# Fitting a helical minibinder to ribonuclease 3

How does a small protein hold on to a surface where greasy and charged side chains sit side by side? Leucines and valines offer something to bury, but the lysines and glutamates among them need water or a polar partner. That is the problem posed by this site on ribonuclease 3 from Candidatus Roizmanbacteria, whose sequence here may be a single domain of the protein.

Target sequence: MKTKIEDLQKKIRHHFHNSELLLSALTHPSFLNENKLERDSYQRLEFLGDAVLEFLASDFLFKHFSQIREGRLTEIRAALVRTENLAKVALKLDLGSCLFISKGEELNLGRVNVNILADTLEALIAAIYLDSTLESAKLFFNHFIKPELEEIISQKLYVDAKTKLQEYLQAKYKTTPIYKLLSLNEKDNFDGFKIGVYLNSKLLASGLGKNKRLAEQQAAKNALGKINSL

Starting binder, 83 residues: GLSPAERAALEEKRRTLRRILRTLREQLRKLNAKLPELYARANGPNGAEIRRWIVYGESAAAFIEQTIGENEARLAAARRRLQ

A model of the two together, with the target as the first chain:
Amino acid sequence: MKTKIEDLQKKIRHHFHNSELLLSALTHPSFLNENKLERDSYQRLEFLGDAVLEFLASDFLFKHFSQIREGRLTEIRAALVRTENLAKVALKLDLGSCLFISKGEELNLGRVNVNILADTLEALIAAIYLDSTLESAKLFFNHFIKPELEEIISQKLYVDAKTKLQEYLQAKYKTTPIYKLLSLNEKDNFDGFKIGVYLNSKLLASGLGKNKRLAEQQAAKNALGKINSL
Amino acid sequence: GLSPAERAALEEKRRTLRRILRTLREQLRKLNAKLPELYARANGPNGAEIRRWIVYGESAAAFIEQTIGENEARLAAARRRLQ
């Protein structure tokens, strides 16, 4: 563990003056349930880190994309700081190997859990901020998080699936998709909604979600998948 | 063509992507090595909980595989620019 934490500091290009900030950022609450330590978990750091990350993302987008309307900037920012994207950054840094987690969480594969990885990354940027300066946190952002922005913009990852499907169908068939609630069958074994997406009266695909909006997004995503395979 | 500075930056990007891919592939290998142990226990004591862990583990494997694919594409693009 000590060697992995030293290697992490080299990877992130920040050597902590207060090592307890780093250790706290790497400590999942489950670890403290099993161990009596005066260390805080990453939860309070995550709270602060969410704000730091949101600010750094907003500041960068505002200054470098003045031609983009605020609604679109909001969508791009959301994609950049979304749990999935943060977890990918955490995976590339191998943060999971540095975590302090309980034996139970270890068995539950906590070191590769998307939510834990994303939370740890947010806690880490807060720890850098508190250990040094906002500029140091900005350097971390620029080096490890901002590079995902190019991919998000160029591949339109901020545009949701419903919007992509509508744009495609409008361009090709001059019509819009219709979403209808469907009955769940026993194989779905799902406590939520099933939505079908239709072109005119023809079912293109269906999707599942815990609410109507998420089910519609999944249906649209599935429909786009079928279209791209043609 | 590429200036000397552009080439150096692109070579560093290529090295970084190769290191990232090694890290991701090792994480995937370790996860895939754990899954058979869970499969073996899925119908024994705590089977319901273990089956939930299997679902999470398979999802995590798919997520890591997706991340590998994204970075393989980035590496291929960097290699093409260096040719």

All the structures and binding effects that follow come from computation, and none has been measured.

The binder meets the site with two helices. The first runs past the target's Leu91, Lys92, Asp94, Leu109 and Val112, while the second reaches from the target's Leu107 and Asn108 across Lys88 to Glu148. Each candidate is made from the current lead and compared with it, beginning with the starting design. Changes always refer to binder positions.

## The second helix and the amino terminus

What does F63N do in the middle of the second helix? Predicted binding is much weaker. The binder's Phe63 lies against the target's Glu84, Ala87, Lys88, Leu91 and Val114, whereas the asparagine candidate cannot be placed reliably on the target. A small polar amide is probably a poor cover for so much hydrocarbon.

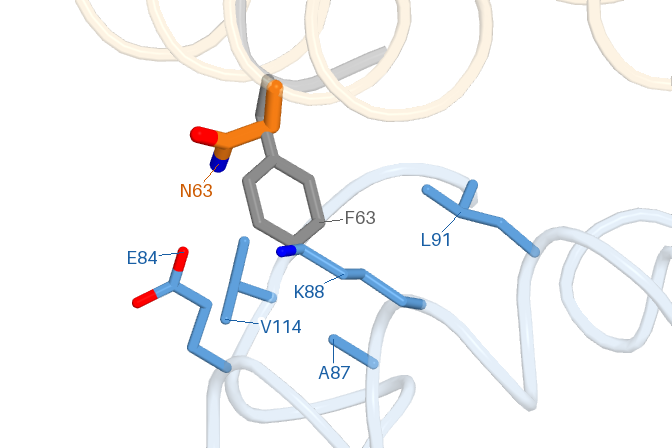
F63N, laid onto the earlier pose, is shown by target Glu84, Ala87, Lys88, Leu91 and Val114, with the old side chain gray, the new one orange and target residues blue. Here and below, any dashes link polar atoms that lie close in one sampled model; some don't hold up in repeat predictions, and the text doesn't count them.

How does R74M fare, farther along that helix? It ranks lower. The binder's Arg74 sits near a like charge, the target's Lys92, but also forms a salt bridge with the target's Glu148. Methionine has neither interaction and only grazes target Glu151, which suggests that the attraction is worth more than the repulsion costs.

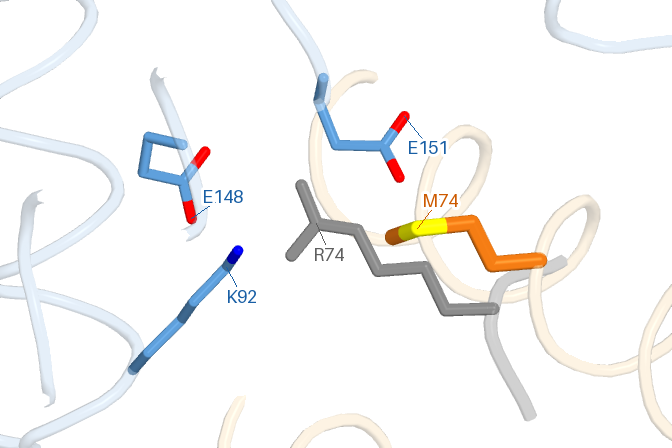
R74M is shown with target Lys92, Glu148 and Glu151.

What about N71S, a turn earlier? This candidate is expected to be a much stronger binder and becomes the current lead. Asparagine and serine both just brush the target's Lys92, so the contacts do not explain the gain.

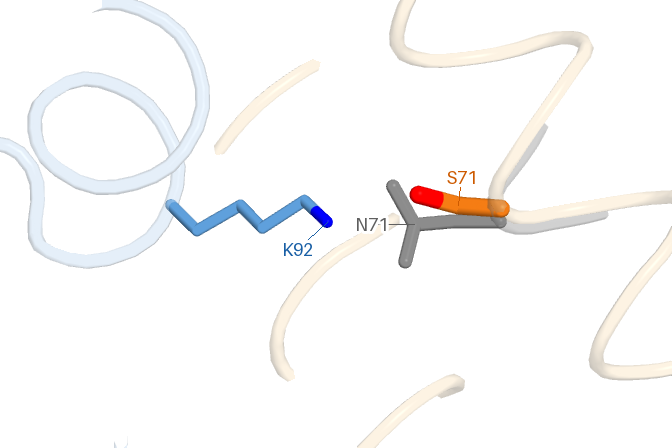
N71S is shown beside target Lys92.

With Ser71 in place, what comes of I64M in the second helix? It underperforms badly in silico. The binder's Ile64 rests on the target's Leu91, and methionine keeps that contact while also reaching target Val112. Touching more is no guarantee of fitting better: the compact, branched isoleucine may fill this space more snugly than a long, flexible chain.

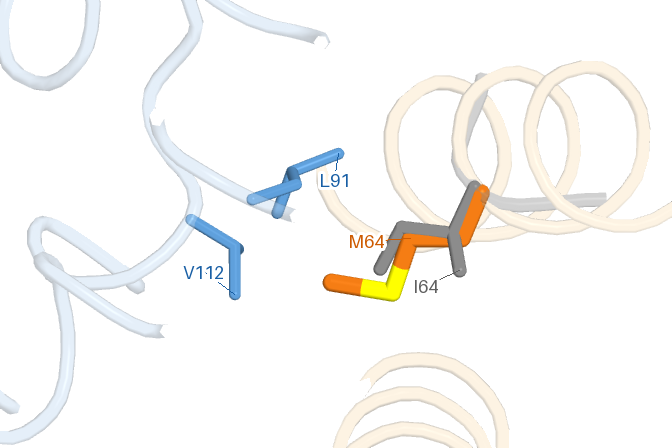
I64M is shown with target Leu91 and Val112.

Does S3T, in the loop at the binder's amino terminus, matter? Predicted binding is essentially unchanged, and the current lead stays. Neither serine nor threonine makes lasting contact with the target, so the added methyl group has little to act on.

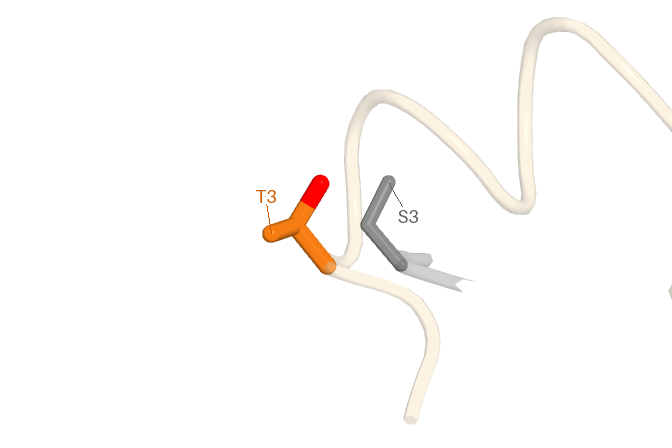
S3T is shown with no target residue close enough to draw.

Back on the second helix, what happens with R74F? The candidate ranks far lower. In the current lead, the binder's Arg74 still neighbours the target's Lys92, but pairs with both Glu148 and Glu151 and lies against the latter. With phenylalanine, no dependable binding pose emerges. Like methionine, the ring presumably has little to offer these carboxylates.

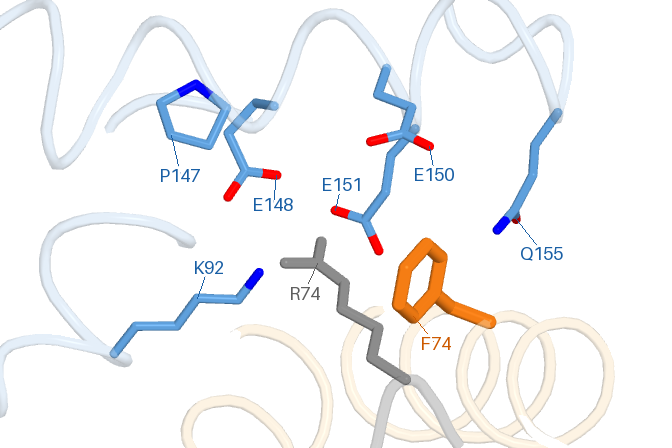
R74F is shown among target Lys92, Pro147, Glu148, Glu150, Glu151 and Gln155.

And F63I, which exchanges one nonpolar side chain for another? Predicted binding is weaker. Isoleucine still meets the target's Glu84 and Val114 but gives up Ala87, Lys88 and Leu91. Elsewhere, binder Trp53 loses its hold on target Leu107 and Asn108, and binder Glu70 comes near the like charge of target Glu148. Some contacts appear, including a hydrogen bond from binder Gln27 to target Asp94, but they do not seem to replace the ring's broad coverage.

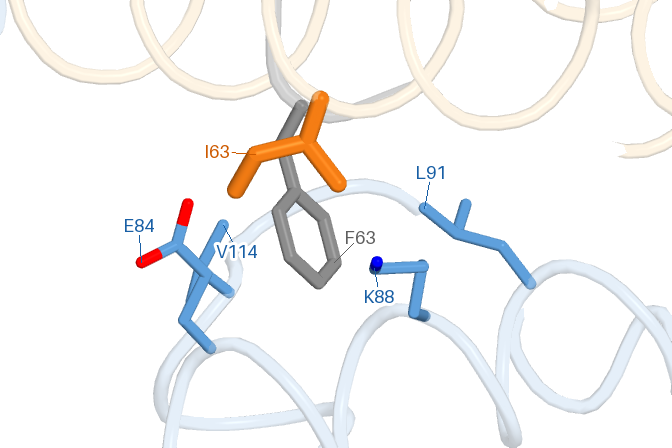
F63I is shown with target Glu84, Lys88, Leu91 and Val114, the old binder laid onto the new pose.

## The target's Asn108 and the face around Lys88

What follows from Y56H, earlier in the second helix? It outperforms the current lead in silico and takes its place. The binder's Tyr56 only skims the target's Asn108, whereas histidine forms a hydrogen bond to it. The shorter ring plausibly puts a nitrogen at a suitable distance from that amide.

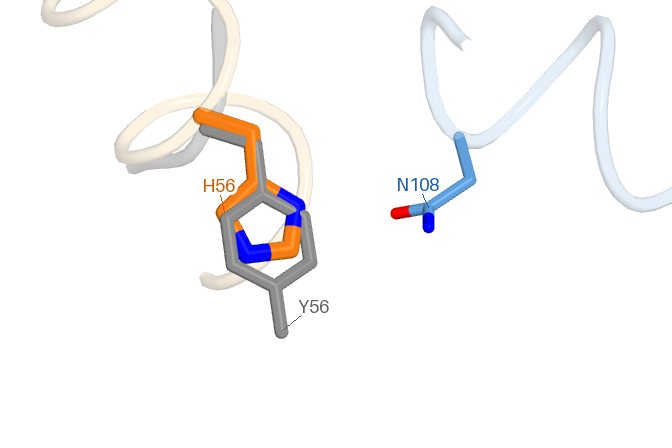
Y56H is shown beside target Asn108.

The current lead now carries Ser71 and His56, so how does it respond to K13E/F63N, a change in each helix? The result is expected to be a far weaker binder, and its position on the target is unresolved. The binder's Lys13 has only a glancing contact with target Glu150, while Phe63 covers the patch around target Ala87 and Leu91. F63N alone is very costly in the starting design and could account for this result, leaving the effect of the charge reversal unknown.

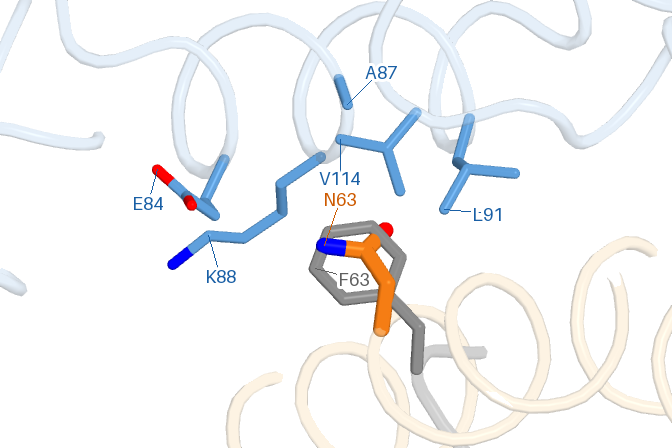
The F63N change of this pair is shown with target Glu84, Ala87, Lys88, Leu91 and Val114.

Where does F63I land on this background? It ranks far lower. Isoleucine reaches the target's Glu84, Lys88 and Val114 this time, but again misses Ala87 and Leu91. Contacts shift along both binder helices: Leu38 picks up target Leu109, for example, while His56 loses its hydrogen bond to target Asn108. Both isoleucine candidates suggest that being nonpolar is not enough here without phenylalanine's size and shape.

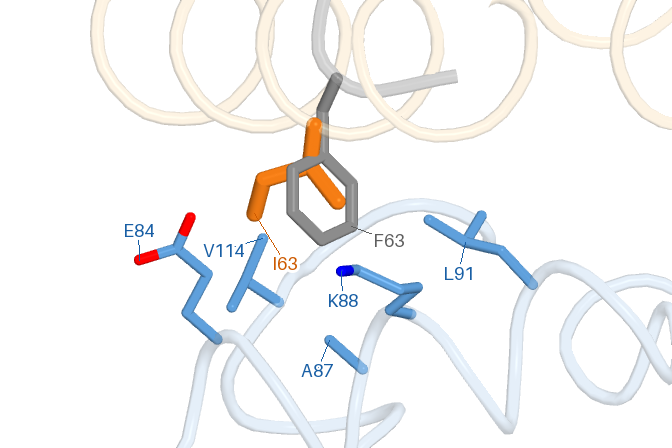
F63I is shown with target Glu84, Ala87, Lys88, Leu91 and Val114.

What about I20L/E70D, a conservative change in each helix? Predicted binding is much weaker, and the model settles on no trustworthy arrangement. In the current lead, binder Ile20 leans on the target's Lys92 and binder Glu70 forms a salt bridge with target Lys88. Leucine moves a branch point and aspartate shortens the acid's reach. Either might spoil the fit, and this candidate cannot separate them.

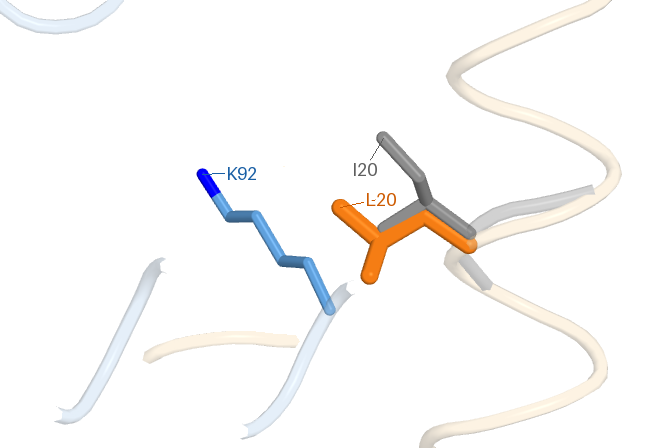
The I20L change of this pair is laid onto the earlier pose beside target Lys92.

How do the second-helix changes F63Y/R74S fare together? They underperform by a wide margin in silico. Tyrosine hydrogen-bonds to the backbone of the target's Glu84 and keeps contact with Glu84, Lys88 and Leu91, but leaves Ala87 and Val114. Serine makes no lasting contact, giving up the arginine's salt bridge to target Glu148, and binder His56 lets go of target Asn108. The new hydrogen bond does not appear to offset these losses, though neither change can be blamed alone.

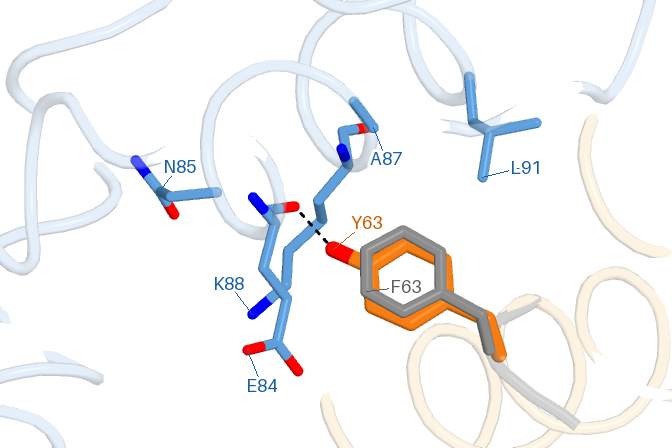
The F63Y change of this pair is shown with target Glu84, Asn85, Ala87, Lys88 and Leu91, the old binder laid onto the new pose.

## The target's Leu91 patch and its borders

In the first helix, what does L24F bring? The candidate is expected to be a much weaker binder. The binder's Leu24 nestles against the target's Leu91 and Lys92, and with phenylalanine the modelled complex becomes uncertain. A likely reading is that the larger, rigid ring crowds a space that leucine already fills.

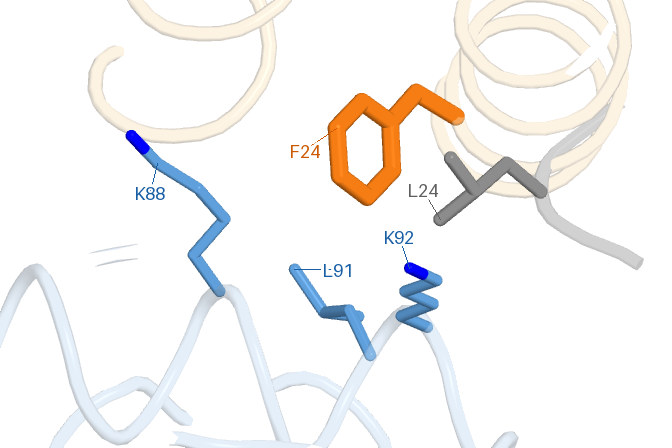
L24F is shown with target Lys88, Leu91 and Lys92.

What is the effect of G57V in the second helix? Predicted binding is far weaker. Glycine hardly meets the target's Leu109, while valine presses against it. Binder Glu70 also gains contact with target Lys88, but binder His56 loses its hydrogen bond to target Asn108. The added bulk may keep this part of the helix from sitting close.

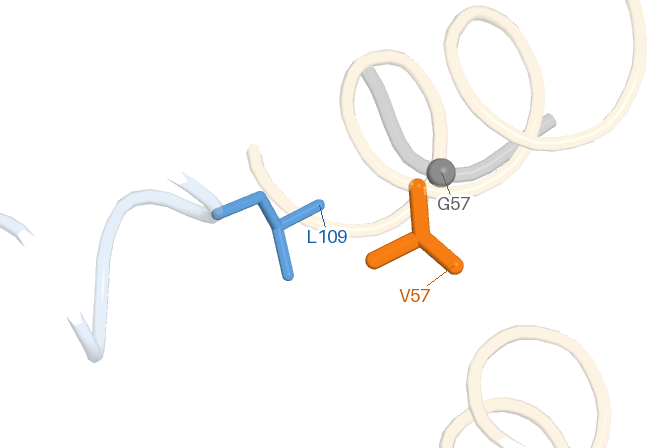
G57V is shown beside target Leu109, the old binder laid onto the new pose.

And Q27M, back in the first helix? It ranks much lower. The binder's Gln27 hydrogen-bonds to the backbone of the target's Leu91 and rests on Asp94. Methionine lies against both residues but cannot supply that bond, and binder Leu24 slips off target Lys92. Covering a backbone polar group without giving it a partner probably carries a cost.

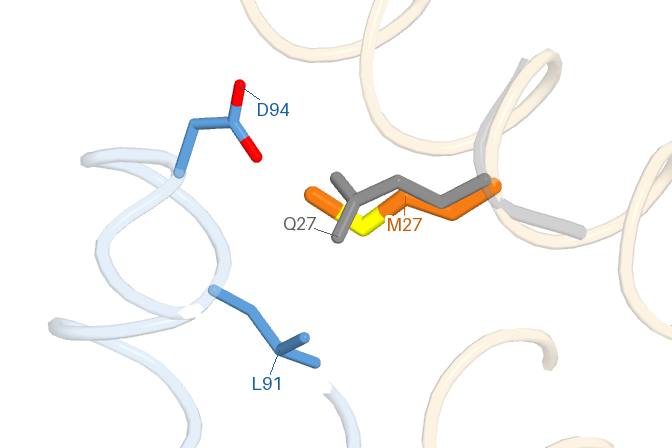
Q27M is shown with target Leu91 and Asp94, the old binder laid onto the new pose.

How does E70S compare, in the second helix? It underperforms in silico. The binder's Glu70 pairs with the target's Lys88, whereas the short, neutral serine merely grazes target Glu151. With this change made alone, the lost salt bridge is the simplest explanation.

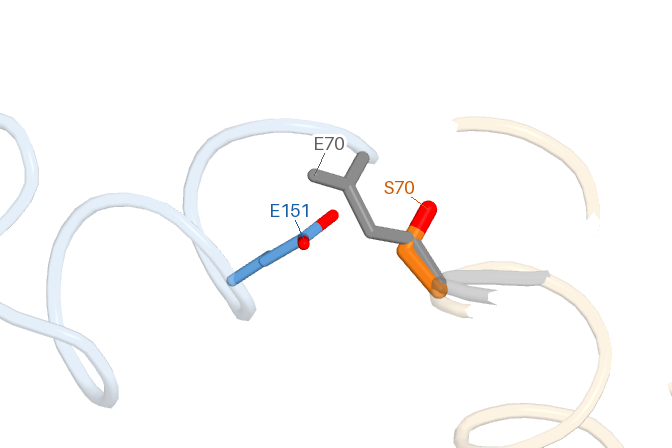
E70S is shown with target Glu151, the old binder laid onto the new pose.

## The target's stretch from Leu107 to Val112

What happens when L31I swaps isomers in the first helix? Predicted binding is much weaker. The binder's Leu31 spans the target's Leu109 and Val112, while isoleucine keeps only Val112. Binder Gln27 trades its bond to the backbone of target Leu91 for one to Asp94, and binder Leu24 leaves target Lys92. Branching closer to the backbone seems to shorten the reach and disturb the helix's seating.

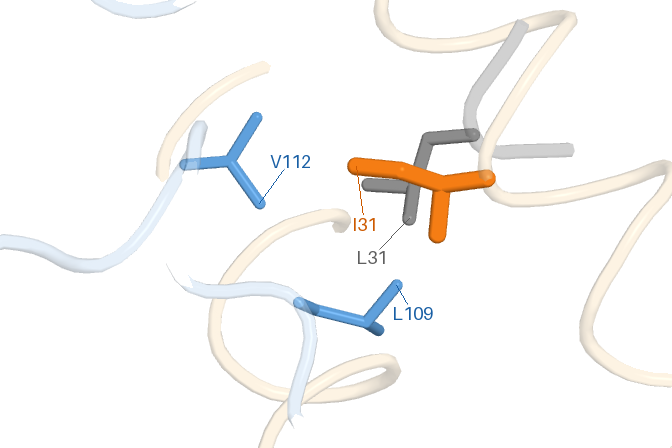
L31I is shown with target Leu109 and Val112.

What comes of W53R/H56N, a turn apart in the second helix? The candidate ranks higher and becomes the current lead. Like tryptophan, arginine lies against the target's Leu107 and hydrogen-bonds to Asn108, though it no longer rests on Asn108. Asparagine gives up histidine's hydrogen bond and only brushes target Asn108 and Leu109, so that bond is evidently dispensable in this setting. Farther along, binder Gln66 gains a hydrogen bond to target Glu84. This new bond may help, as may arginine's flexibility, but the gain belongs to the pair.

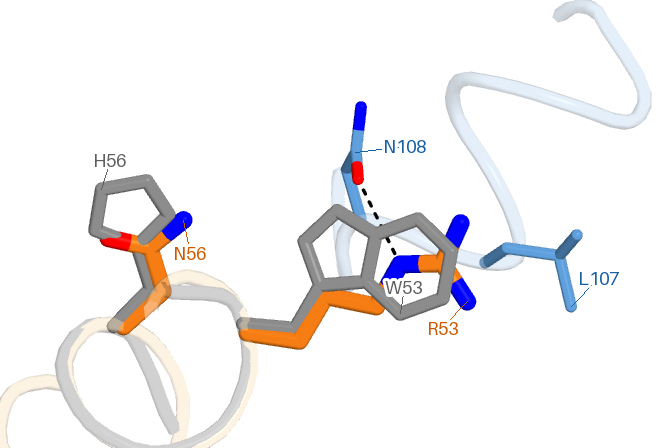
W53R/H56N is shown with target Leu107 and Asn108, the old binder laid onto the new pose.

## The whole interface

That candidate is the best overall. It differs from the start by W53R/Y56N/N71S, has a confidently modelled interface and is expected to be a much stronger binder than the starting design.

Final binder: GLSPAERAALEEKRRTLRRILRTLREQLRKLNAKLPELYARANGPNGAEIRRRIVNGESAAAFIEQTIGESEARLAAARRRLQ

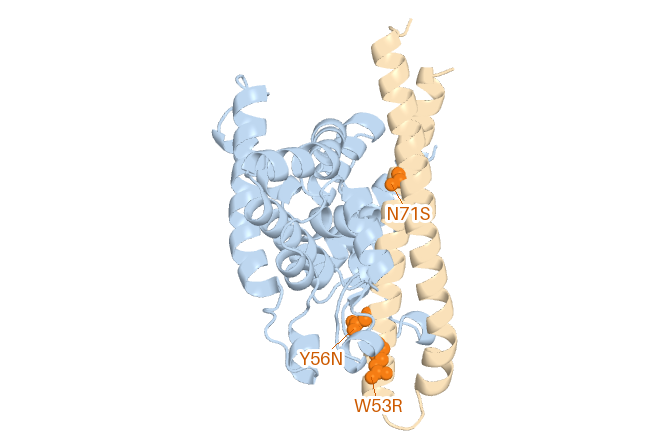
The final complex is shown with the target pale blue, the binder pale orange and the side chains that differ from the start as orange spheres.

So what does this target want? The predictions favor a closely fitted nonpolar centre. The binder's Phe63 covers the patch around the target's Ala87, Leu91 and Val114, binder Leu24 and Ile64 close in on target Leu91, and binder Leu31 spans target Leu109 and Val112. Even similar nonpolar replacements rank lower at these positions.

Around that centre, the predictions favor matched polar partners: binder Gln27 for the backbone of target Leu91, binder Glu70 for target Lys88, and binder Arg74 for target Glu148 and Glu151. They also favor serine at binder position 71, for reasons the contacts leave open, and Arg53 together with Asn56 near the target's Asn108.

The computed results argue against shrinking the ring at binder position 63, adding bulk at 24 or 57, and stripping out the polar partners at 27, 70 or 74. On this surface, a new contact can come with weaker predicted binding, so judge each change by what it displaces as well as what it adds.